# A nanobody against a YdhG-like protein from Nocardioides

The target is a YdhG-like domain-containing protein from Nocardioides: MTEVEAYLETLAQADADIIRGYYTRALELVPEAIPARKYGMAALAYRDRGLVAIVVRAHGFSLCPFGSAPIERAAWLLGGLPTSSGAVRFTADRLIPPAAFDQMVLDSREGIDARLTRS

The starting binder is a nanobody (VHH) of 124 residues: QVQLQESGGGLVQAGGSLRLSCTTSGFTSSRSISSWFRQAPGEEREFVGAISEYNGRTDYADSVKGRFTISRDNAKNTFYLQMNSLKTEDTAVYYCAKGELRYPGSRLKLYIYWGQGTQVTVSS

The predicted pose of the binder on its target:
């Protein structure tokens, strides 16, 4: 059982379905990504670095693209969803727009590639 | 030189249809998101919809779902907003925009380009 599957089994089905939908979309964009645990969260990893994680919080969900820059760059597509330096917060009634999600996932991957290529 | 130019705005009766076009030039990457926004007088700019150029998937604001459709013609470097079943509350200046991730030098950057806007007026 993967870290992601194990986490999703702890959730109400509606919440798990939302998260699973986003991870399915991320894997379509980054087929090389694999389930892992990063910073205590079930996540998708790319080249052994955190690509994206989505977790349930007290009042909805948080998406973590493992960096503040992807969040800042996605602001023009987020429609005013609440953000912090490390997460975009959303609810079942106000989902992350697919275009914003796609941009953050690809942004995270490009950042990983750039960092690993330079080093 | 990157440019975006809207066309197709105008006056239309409620219940009618209108198609906006956004012609683009000067882009160096197909890795982009093409989108439509609108702004009514005294309001903030509002997301209308987007198409992801790298997978063709679309997304729409709830207020326009089922009535508006985004499409593209890559041979003409143009993307479109088909607006059906128009309502008076759809009256706004419509802007096309394109966000492109590029790597100038050592840092990844997002470049967002905006058109000048085209007026759409829906009369009752």
């Amino acid at each position: 059982m993967t870290e992601v599957e194990a986490y999703l089994e702890t959730l109400a089905q509606a919440d798990a379905d939302i998260i699973r939908g986003y991870y399915t979309r991320a894997l379509e964009l980054v087929p090389e990504a694999i389930p892992a645990r990063k910073y205590g969260m079930a996540a998708l990893a790319y080249r052994d670095r955190g690509l994206v994680a989505i977790v349930v919080r007290a009042h909805g969900f948080s998406l973590c693209p493992f960096g503040s820059a992807p969040i800042e760059r996605a602001a023009w597509l987020l429609g005013g969803l609440p953000t912090s330096s490390g997460a975009v917060r959303f609810t079942a009634d106000r989902l992350i727009p697919p275009a914003a999600f796609d941009q953050m996932v690809l942004d995270s991957r490009e950042g990983i590639d750039a960092r690993l290529t330079r080093s | 030189q990157v440019q975006l130019q809207e066309s197709g705005g105008g006056l239309v009766q409620a219940g009618g249809s209108l198609r906006l076009s956004c012609t683009t030039s000067g882009f160096t990457s197909s890795r982009s998101i093409s989108s439509w926004f609108r702004q009514a007088p005294g309001e903030e700019r509002e997301f209308v919809g987007a198409i992801s150029e790298y997978n063709g998937r679309t997304d729409y604001a709830d207020s326009v779902k089922g009535r508006f459709t985004i499409s593209r013609d890559n041979a003409k470097n143009t993307f479109y907003l088909q607006m059906n079943s128009l309502k008076t509350e759809d009256t706004a200046v419509y802007y096309c925009a394109k966000g492109e991730l590029r790597y100038p030098g050592s840092r990844l950057k997002l470049y967002i380009y905006w058109g000048q806007g085209t007026q759409v007026t829906v009369s009752s």

The site is mostly helical. One target helix runs through it, presenting A99, D102, Q103, L106, D107, R109, E110 and A114, with P97 and R118 in loops at either end. Alongside lie two more helical patches, one with R25, E28 and L29, the other with R73, W76 and L77.

All structures and binding outcomes here are computed rather than measured, so they may be mistaken. Residues are numbered sequentially along each chain, with no antibody scheme. Each round makes one or two swaps in the best design so far and is compared with it.

## The CDR2 edge and the CDR3 loop

Round 1 combines D59V in CDR2 with L101R in CDR3, and predicted binding is weaker. In the starting binder, D59 rests against the target's P97 and P98, while L101 lies against its D107. An arginine might be expected to pair with that aspartate, but the variant has no reliable modelled pose in which to check. Either swap could be responsible, and both are dropped.

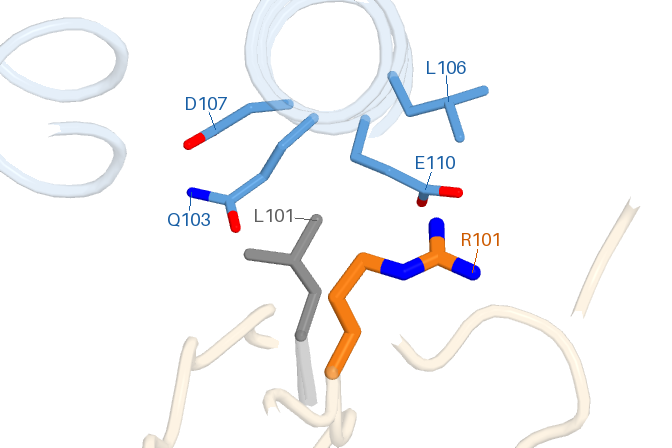
L101R overlaid on the earlier pose, with the old side chain gray, the new one orange, and target residues Q103, L106, D107 and E110 blue. Throughout, dashed lines are the polar contacts of just the one model drawn; the text follows the consensus of the predictions, so the two can differ.

Round 2 pairs D59Y with Y103W, which also weakens predicted binding. The binder's Y103 starts out touching the target's A114 and hydrogen bonding to its R118. Tryptophan lacks the tyrosine hydroxyl, and a ring at position 59 may crowd the target's prolines. With the variant's placement uncertain, neither explanation can be singled out.

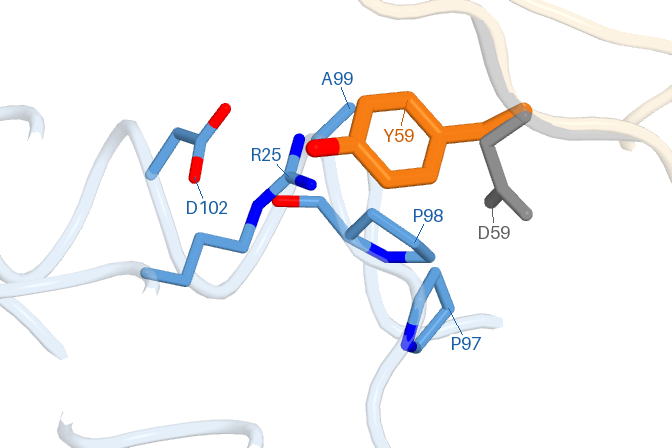
D59Y laid onto the earlier pose, near the target's P97, P98 and A99.

In round 3 the swaps are L101H and L110Q, and the pair is predicted to bind more weakly. The binder's L110 sits among the target's R73, W76 and Q103, and L101 covers part of its D107. Making both leucines polar plausibly gives up useful packing, though no trustworthy pose shows what the replacements do.

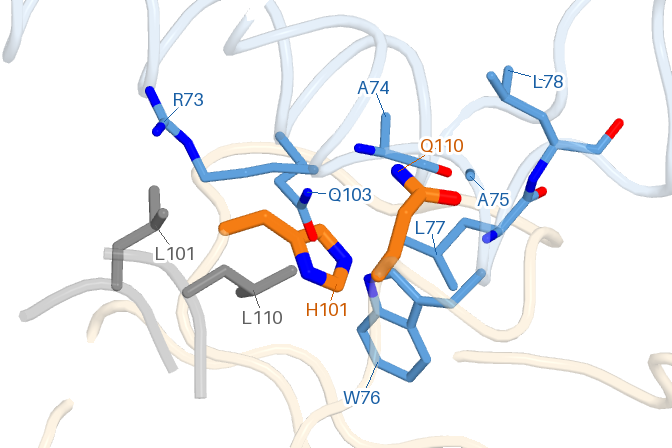
L101H and L110Q superimposed on the earlier pose, with target residues including R73, W76, L77 and Q103.

Round 4 tries R57E with K109T, and predicted binding weakens. The binder's R57 lies close to the target's like-charged R25 but forms a salt bridge with its E28, while the binder's K109 only grazes target R73. Reversing the charge at 57 may simply trade repulsion from R25 for repulsion from E28. The new contacts are uncertain and the two swaps cannot be separated. The starting design remains the best so far.

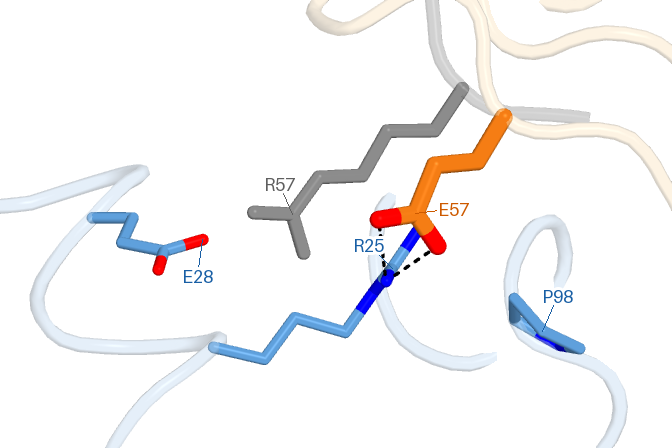
R57E beside the target's R25, E28 and P98.

## CDR1 and the base of CDR3

Round 5 makes the single swap R31I in CDR1, and predicted binding is stronger. The arginine forms a salt bridge with the target's E110, but also brings its positive charge close to the target's R109. Isoleucine instead packs against target L106 and E110. Relief from that repulsion, together with a nonpolar contact on the helix, appears to be worth more than the salt bridge. R31I is carried forward.

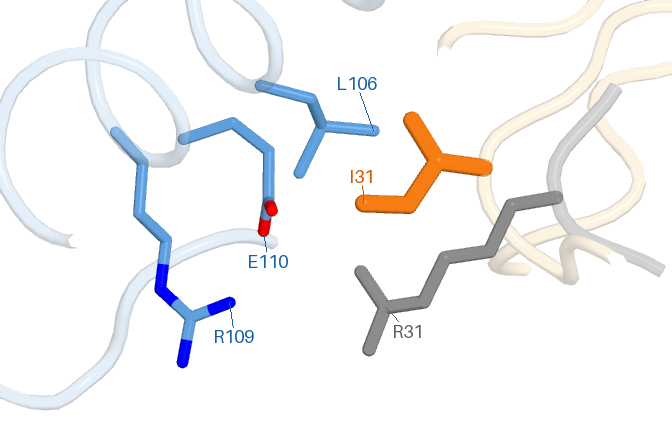
R31I next to the target's L106, R109 and E110.

Round 6 shortens a CDR3 side chain with E100D. Predicted binding is far weaker. The binder's E100 has no consistent contact with the target, and the variant cannot be placed with confidence, so the contacts do not explain the loss. The glutamate might help hold CDR3 in shape, but that is conjecture.

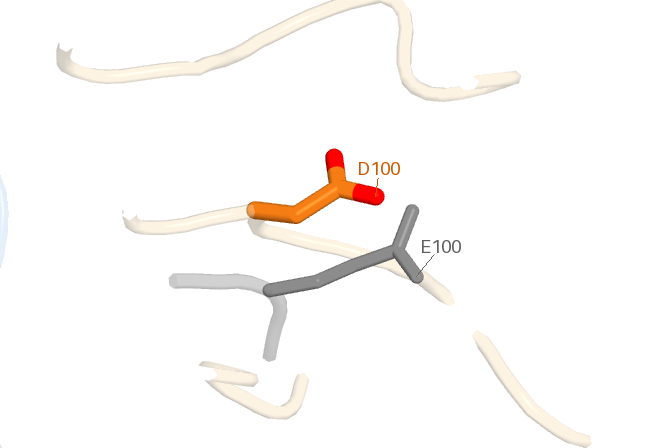
E100D in the binder, with no target residue near enough to be drawn.

With I31N in round 7, predicted binding becomes much weaker. Asparagine is roughly the size of isoleucine, but offers a polar amide where the isoleucine lies against the target's L106 and E110. No dependable pose emerges. Since asparagine is also uncharged, the comparison suggests that avoiding repulsion is not enough here and that the nonpolar surface matters. The binder keeps I31.

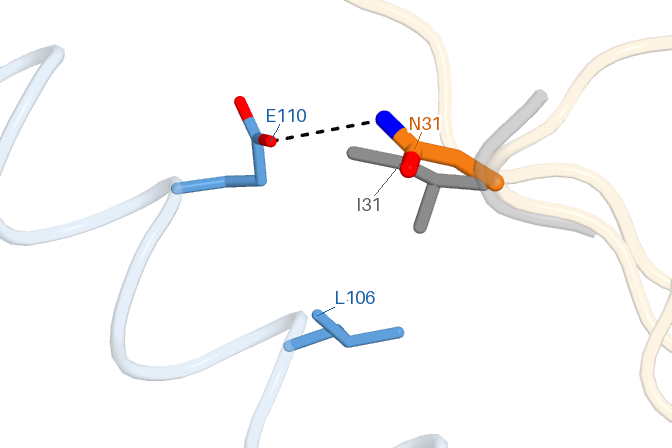
I31N with the target's L106 and E110.

Round 8 introduces G99F at the base of CDR3, and the variant is predicted to bind far more weakly. The glycine just brushes the target's W76, which could look like room for a ring to stack. The phenylalanine variant, however, finds no convincing pose. There may be no space for a side chain, or the loop may need the backbone freedom of glycine.

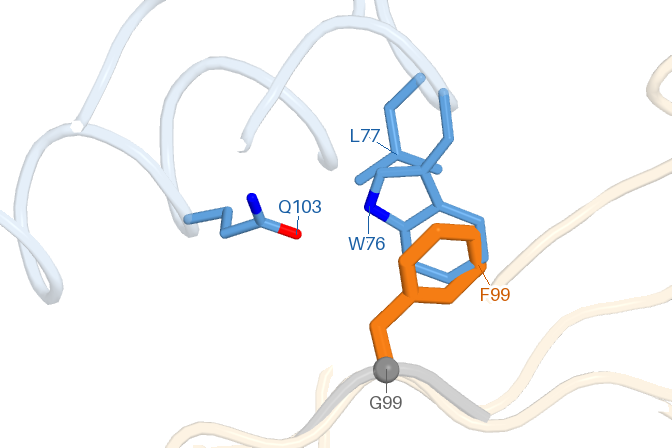
G99F laid onto the earlier pose, near the target's W76, L77 and Q103.

Round 9 makes I33M in CDR1, and predicted binding strengthens. The binder's I33, which contacts the target's W76 and L77 in the starting model, lies against its A99 and Q103 in the best design so far. Methionine keeps A99 and reaches W76, so its longer, flexible chain seems suited to spanning the two helices. Elsewhere, the binder's Y103 gains packing against target R118. I33M is kept alongside R31I.

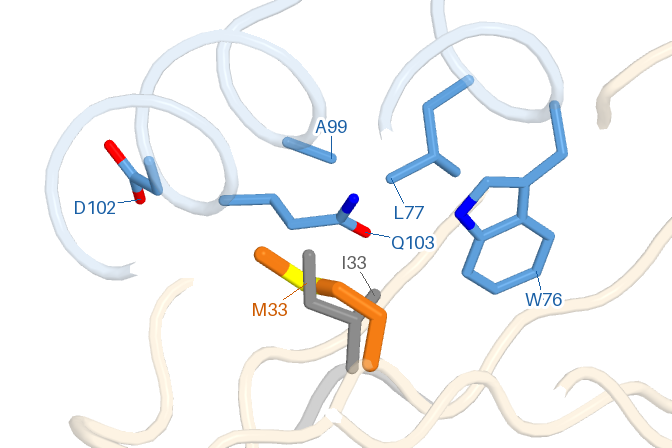
I33M among the target's W76, L77, A99, D102 and Q103.

Round 10 couples N55Y in CDR2 with G99S, giving much weaker predicted binding. The binder's N55, hydrogen bonded to target D102 at the start, now only skims target L29, and G99 still makes glancing contact with target W76. Both swaps add bulk, and the model no longer settles on a clear complex. Serine may already be too much at 99, but the tyrosine could equally be the cause.

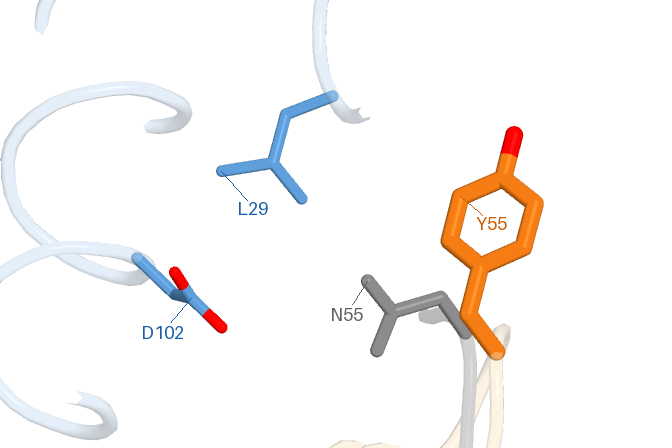
N55Y overlaid on the earlier pose, beside the target's L29 and D102.

Round 11 tests G99V alone, and predicted binding is again far weaker. The light touch on the target's W76 gives way to an uncertain pose. Valine is much smaller than phenylalanine, yet it too is poorly tolerated, which fits either a very tight space or a backbone that needs glycine. G99 stays.

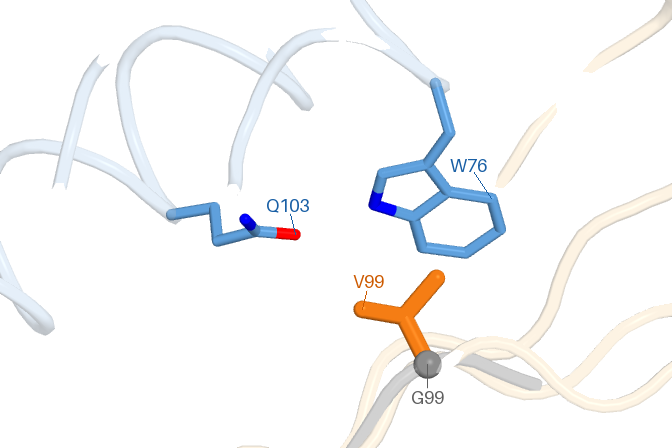
G99V superimposed on the earlier pose, with the target's W76 and Q103.

## Charged patches at CDR3 and CDR2

Round 12 brings two CDR3 swaps, Y103R and L108I, and together they make predicted binding stronger. The tyrosine contacts the target's A114 and R118, with a hydrogen bond to the latter. Arginine keeps A114, leaves R118 and forms a salt bridge with target E110, which lost its earlier arginine partner with R31I.

At binder position 108, isoleucine preserves the backbone hydrogen bond to target R73 and the contact with E110, and adds packing against R73 and G111. The binder's L101, meanwhile, loses a contact with E110. The charge pair and the added packing could both contribute, and this round cannot divide the credit. Both swaps are carried forward.

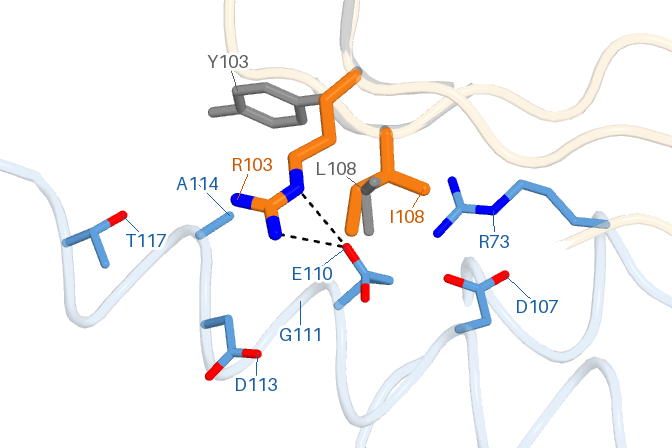
Y103R and L108I with target residues including R73, E110, G111 and A114.

In round 13, R57F gives weaker predicted binding. Phenylalanine removes the positive charge near the target's R25 and packs against that residue, but the salt bridge to target E28 disappears. The trade resembles the one at position 31, with the opposite result. Here the charge pair seems to be worth more than the nonpolar contact that replaces it.

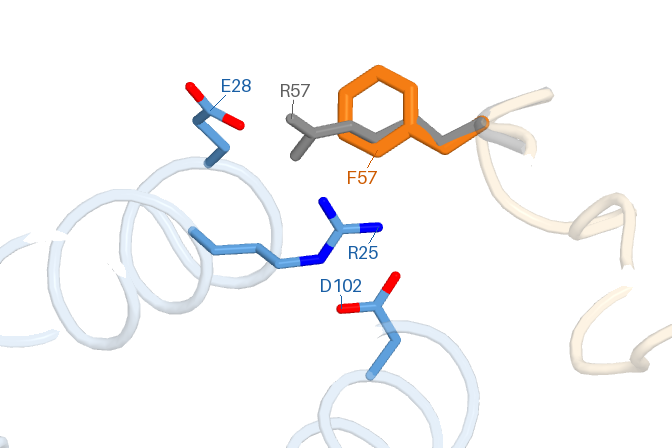
R57F near the target's R25, E28 and D102.

## Around W76 and the flanking charges

Round 14 makes I112F in CDR3, and predicted binding is far weaker. The binder's I112 is one of several side chains resting on the target's W76. Phenylalanine is also hydrophobic, but its larger, rigid ring may not fit an already occupied space. The variant yields no reliable pose to confirm this, and I112 is retained.

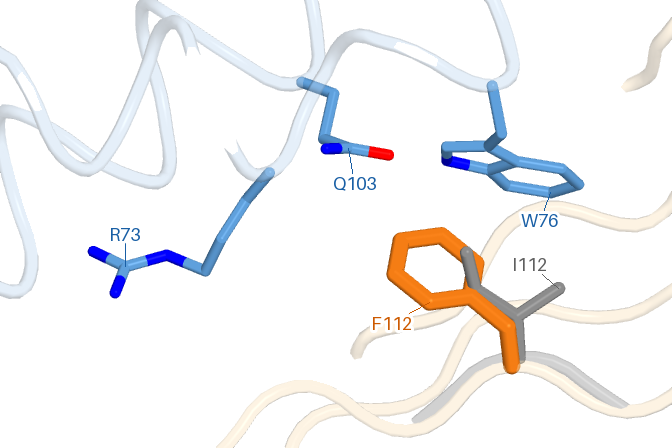
I112F laid onto the earlier pose, with the target's R73, W76 and Q103.

Round 15 tries R57K, which is predicted to bind more weakly. Lysine keeps the positive charge but loses the salt bridge to the target's E28 and scarcely reaches its R25. The binder's M33 picks up a contact with target Q103, evidently without making up the difference. Taken with the other swaps at 57, this suggests that arginine's reach and broad guanidinium group matter as well as its charge.

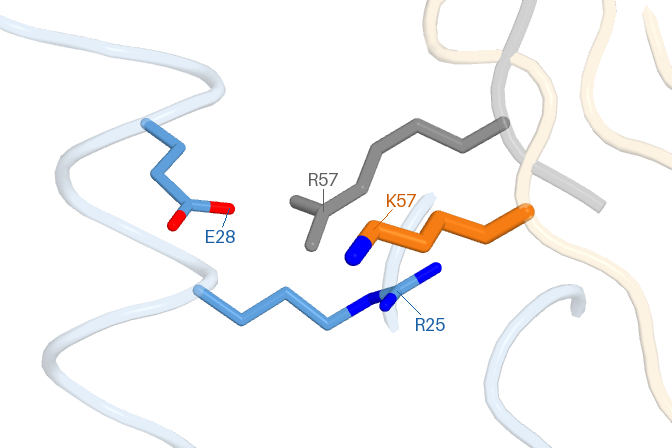
R57K beside the target's R25 and E28.

Round 16 applies R103Y while leaving I108 in place, and predicted binding weakens. The arginine's salt bridge to target E110 and its contact with A114 are replaced by a faint touch on E110. This isolates position 103: with I108 present, arginine is favored over tyrosine, probably for the charge pair. Whether L108I helps by itself remains open. The binder keeps R103.

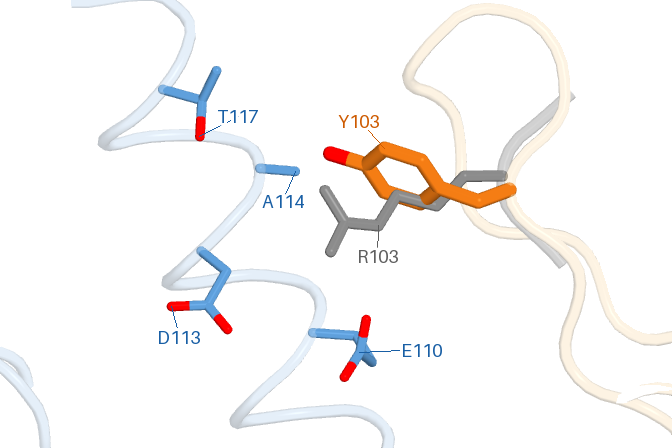
R103Y with the target's E110, D113, A114 and T117.

Round 17 makes S35M in CDR1, and much weaker predicted binding follows. The small serine already sits against the target's W76, and the methionine variant cannot be positioned reliably. Methionine is favored at nearby position 33, but at 35 it probably overfills the space beside the tryptophan. The swap is dropped.

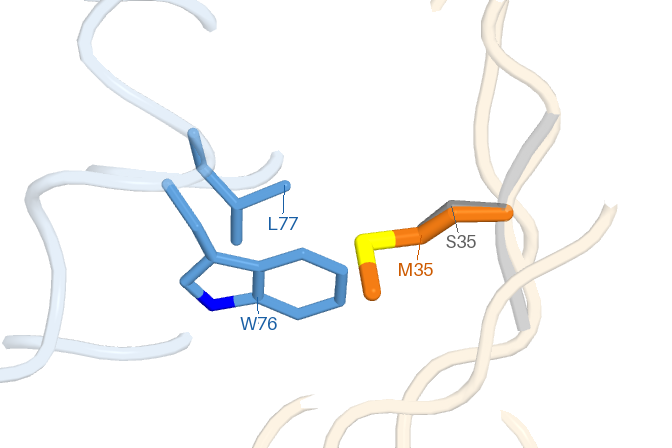
S35M overlaid on the earlier pose, next to the target's W76 and L77.

## The interface as a whole

The best design overall is the one from round 12, carrying R31I, I33M, Y103R and L108I. Its predicted binding is far stronger than that of the start, and its interface is modelled with confidence.

Its sequence is: QVQLQESGGGLVQAGGSLRLSCTTSGFTSSISMSSWFRQAPGEEREFVGAISEYNGRTDYADSVKGRFTISRDNAKNTFYLQMNSLKTEDTAVYYCAKGELRRPGSRIKLYIYWGQGTQVTVSS

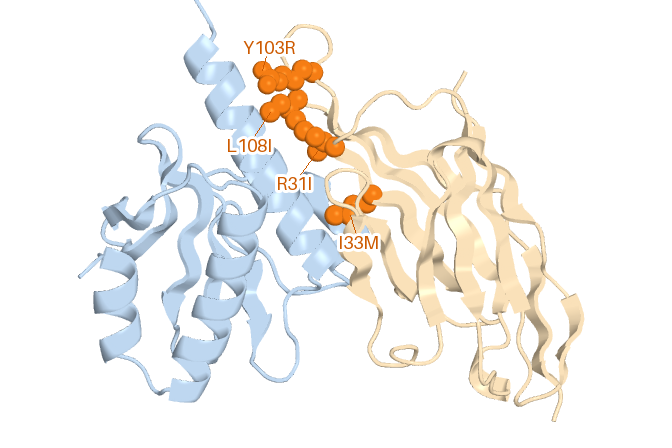
The whole final complex, with the target pale blue, the binder pale orange and the side chains that differ from the start as orange spheres.

The predictions favor a binder that fits closely around the target's W76. The binder's M33, S35 and I112 pack against it along with framework residues F37 and W114, while F47 covers the neighboring target L77. A flexible nonpolar chain suits position 33, but added bulk is disfavored at 35, 99 and 112, where serine, glycine and isoleucine fare best among the residues tried.

Along the helix bearing the target's L106 and E110, the predictions favor a nonpolar side chain at binder position 31 and an arginine at 103 that can pair with E110. Aliphatic residues at binder positions 101, 108 and 110 supply further packing, and backbone hydrogen bonds from S106 and I108 hold CDR3 to the target's R118 and R73. In CDR2, arginine is preferred at 57, where it reaches target E28. The binder's Y54 lies against target L29, L106 and R109, and its D59 against P98 and A99, though neither position is tested alone.

The changes to avoid, by these predictions, are crowding the target's W76, placing arginine or asparagine at binder position 31, and giving up the salt bridges from 57 and 103. Conservative swaps also deserve caution: R57K weakens predicted binding, and E100D weakens it greatly from a position with no steady contact to the target.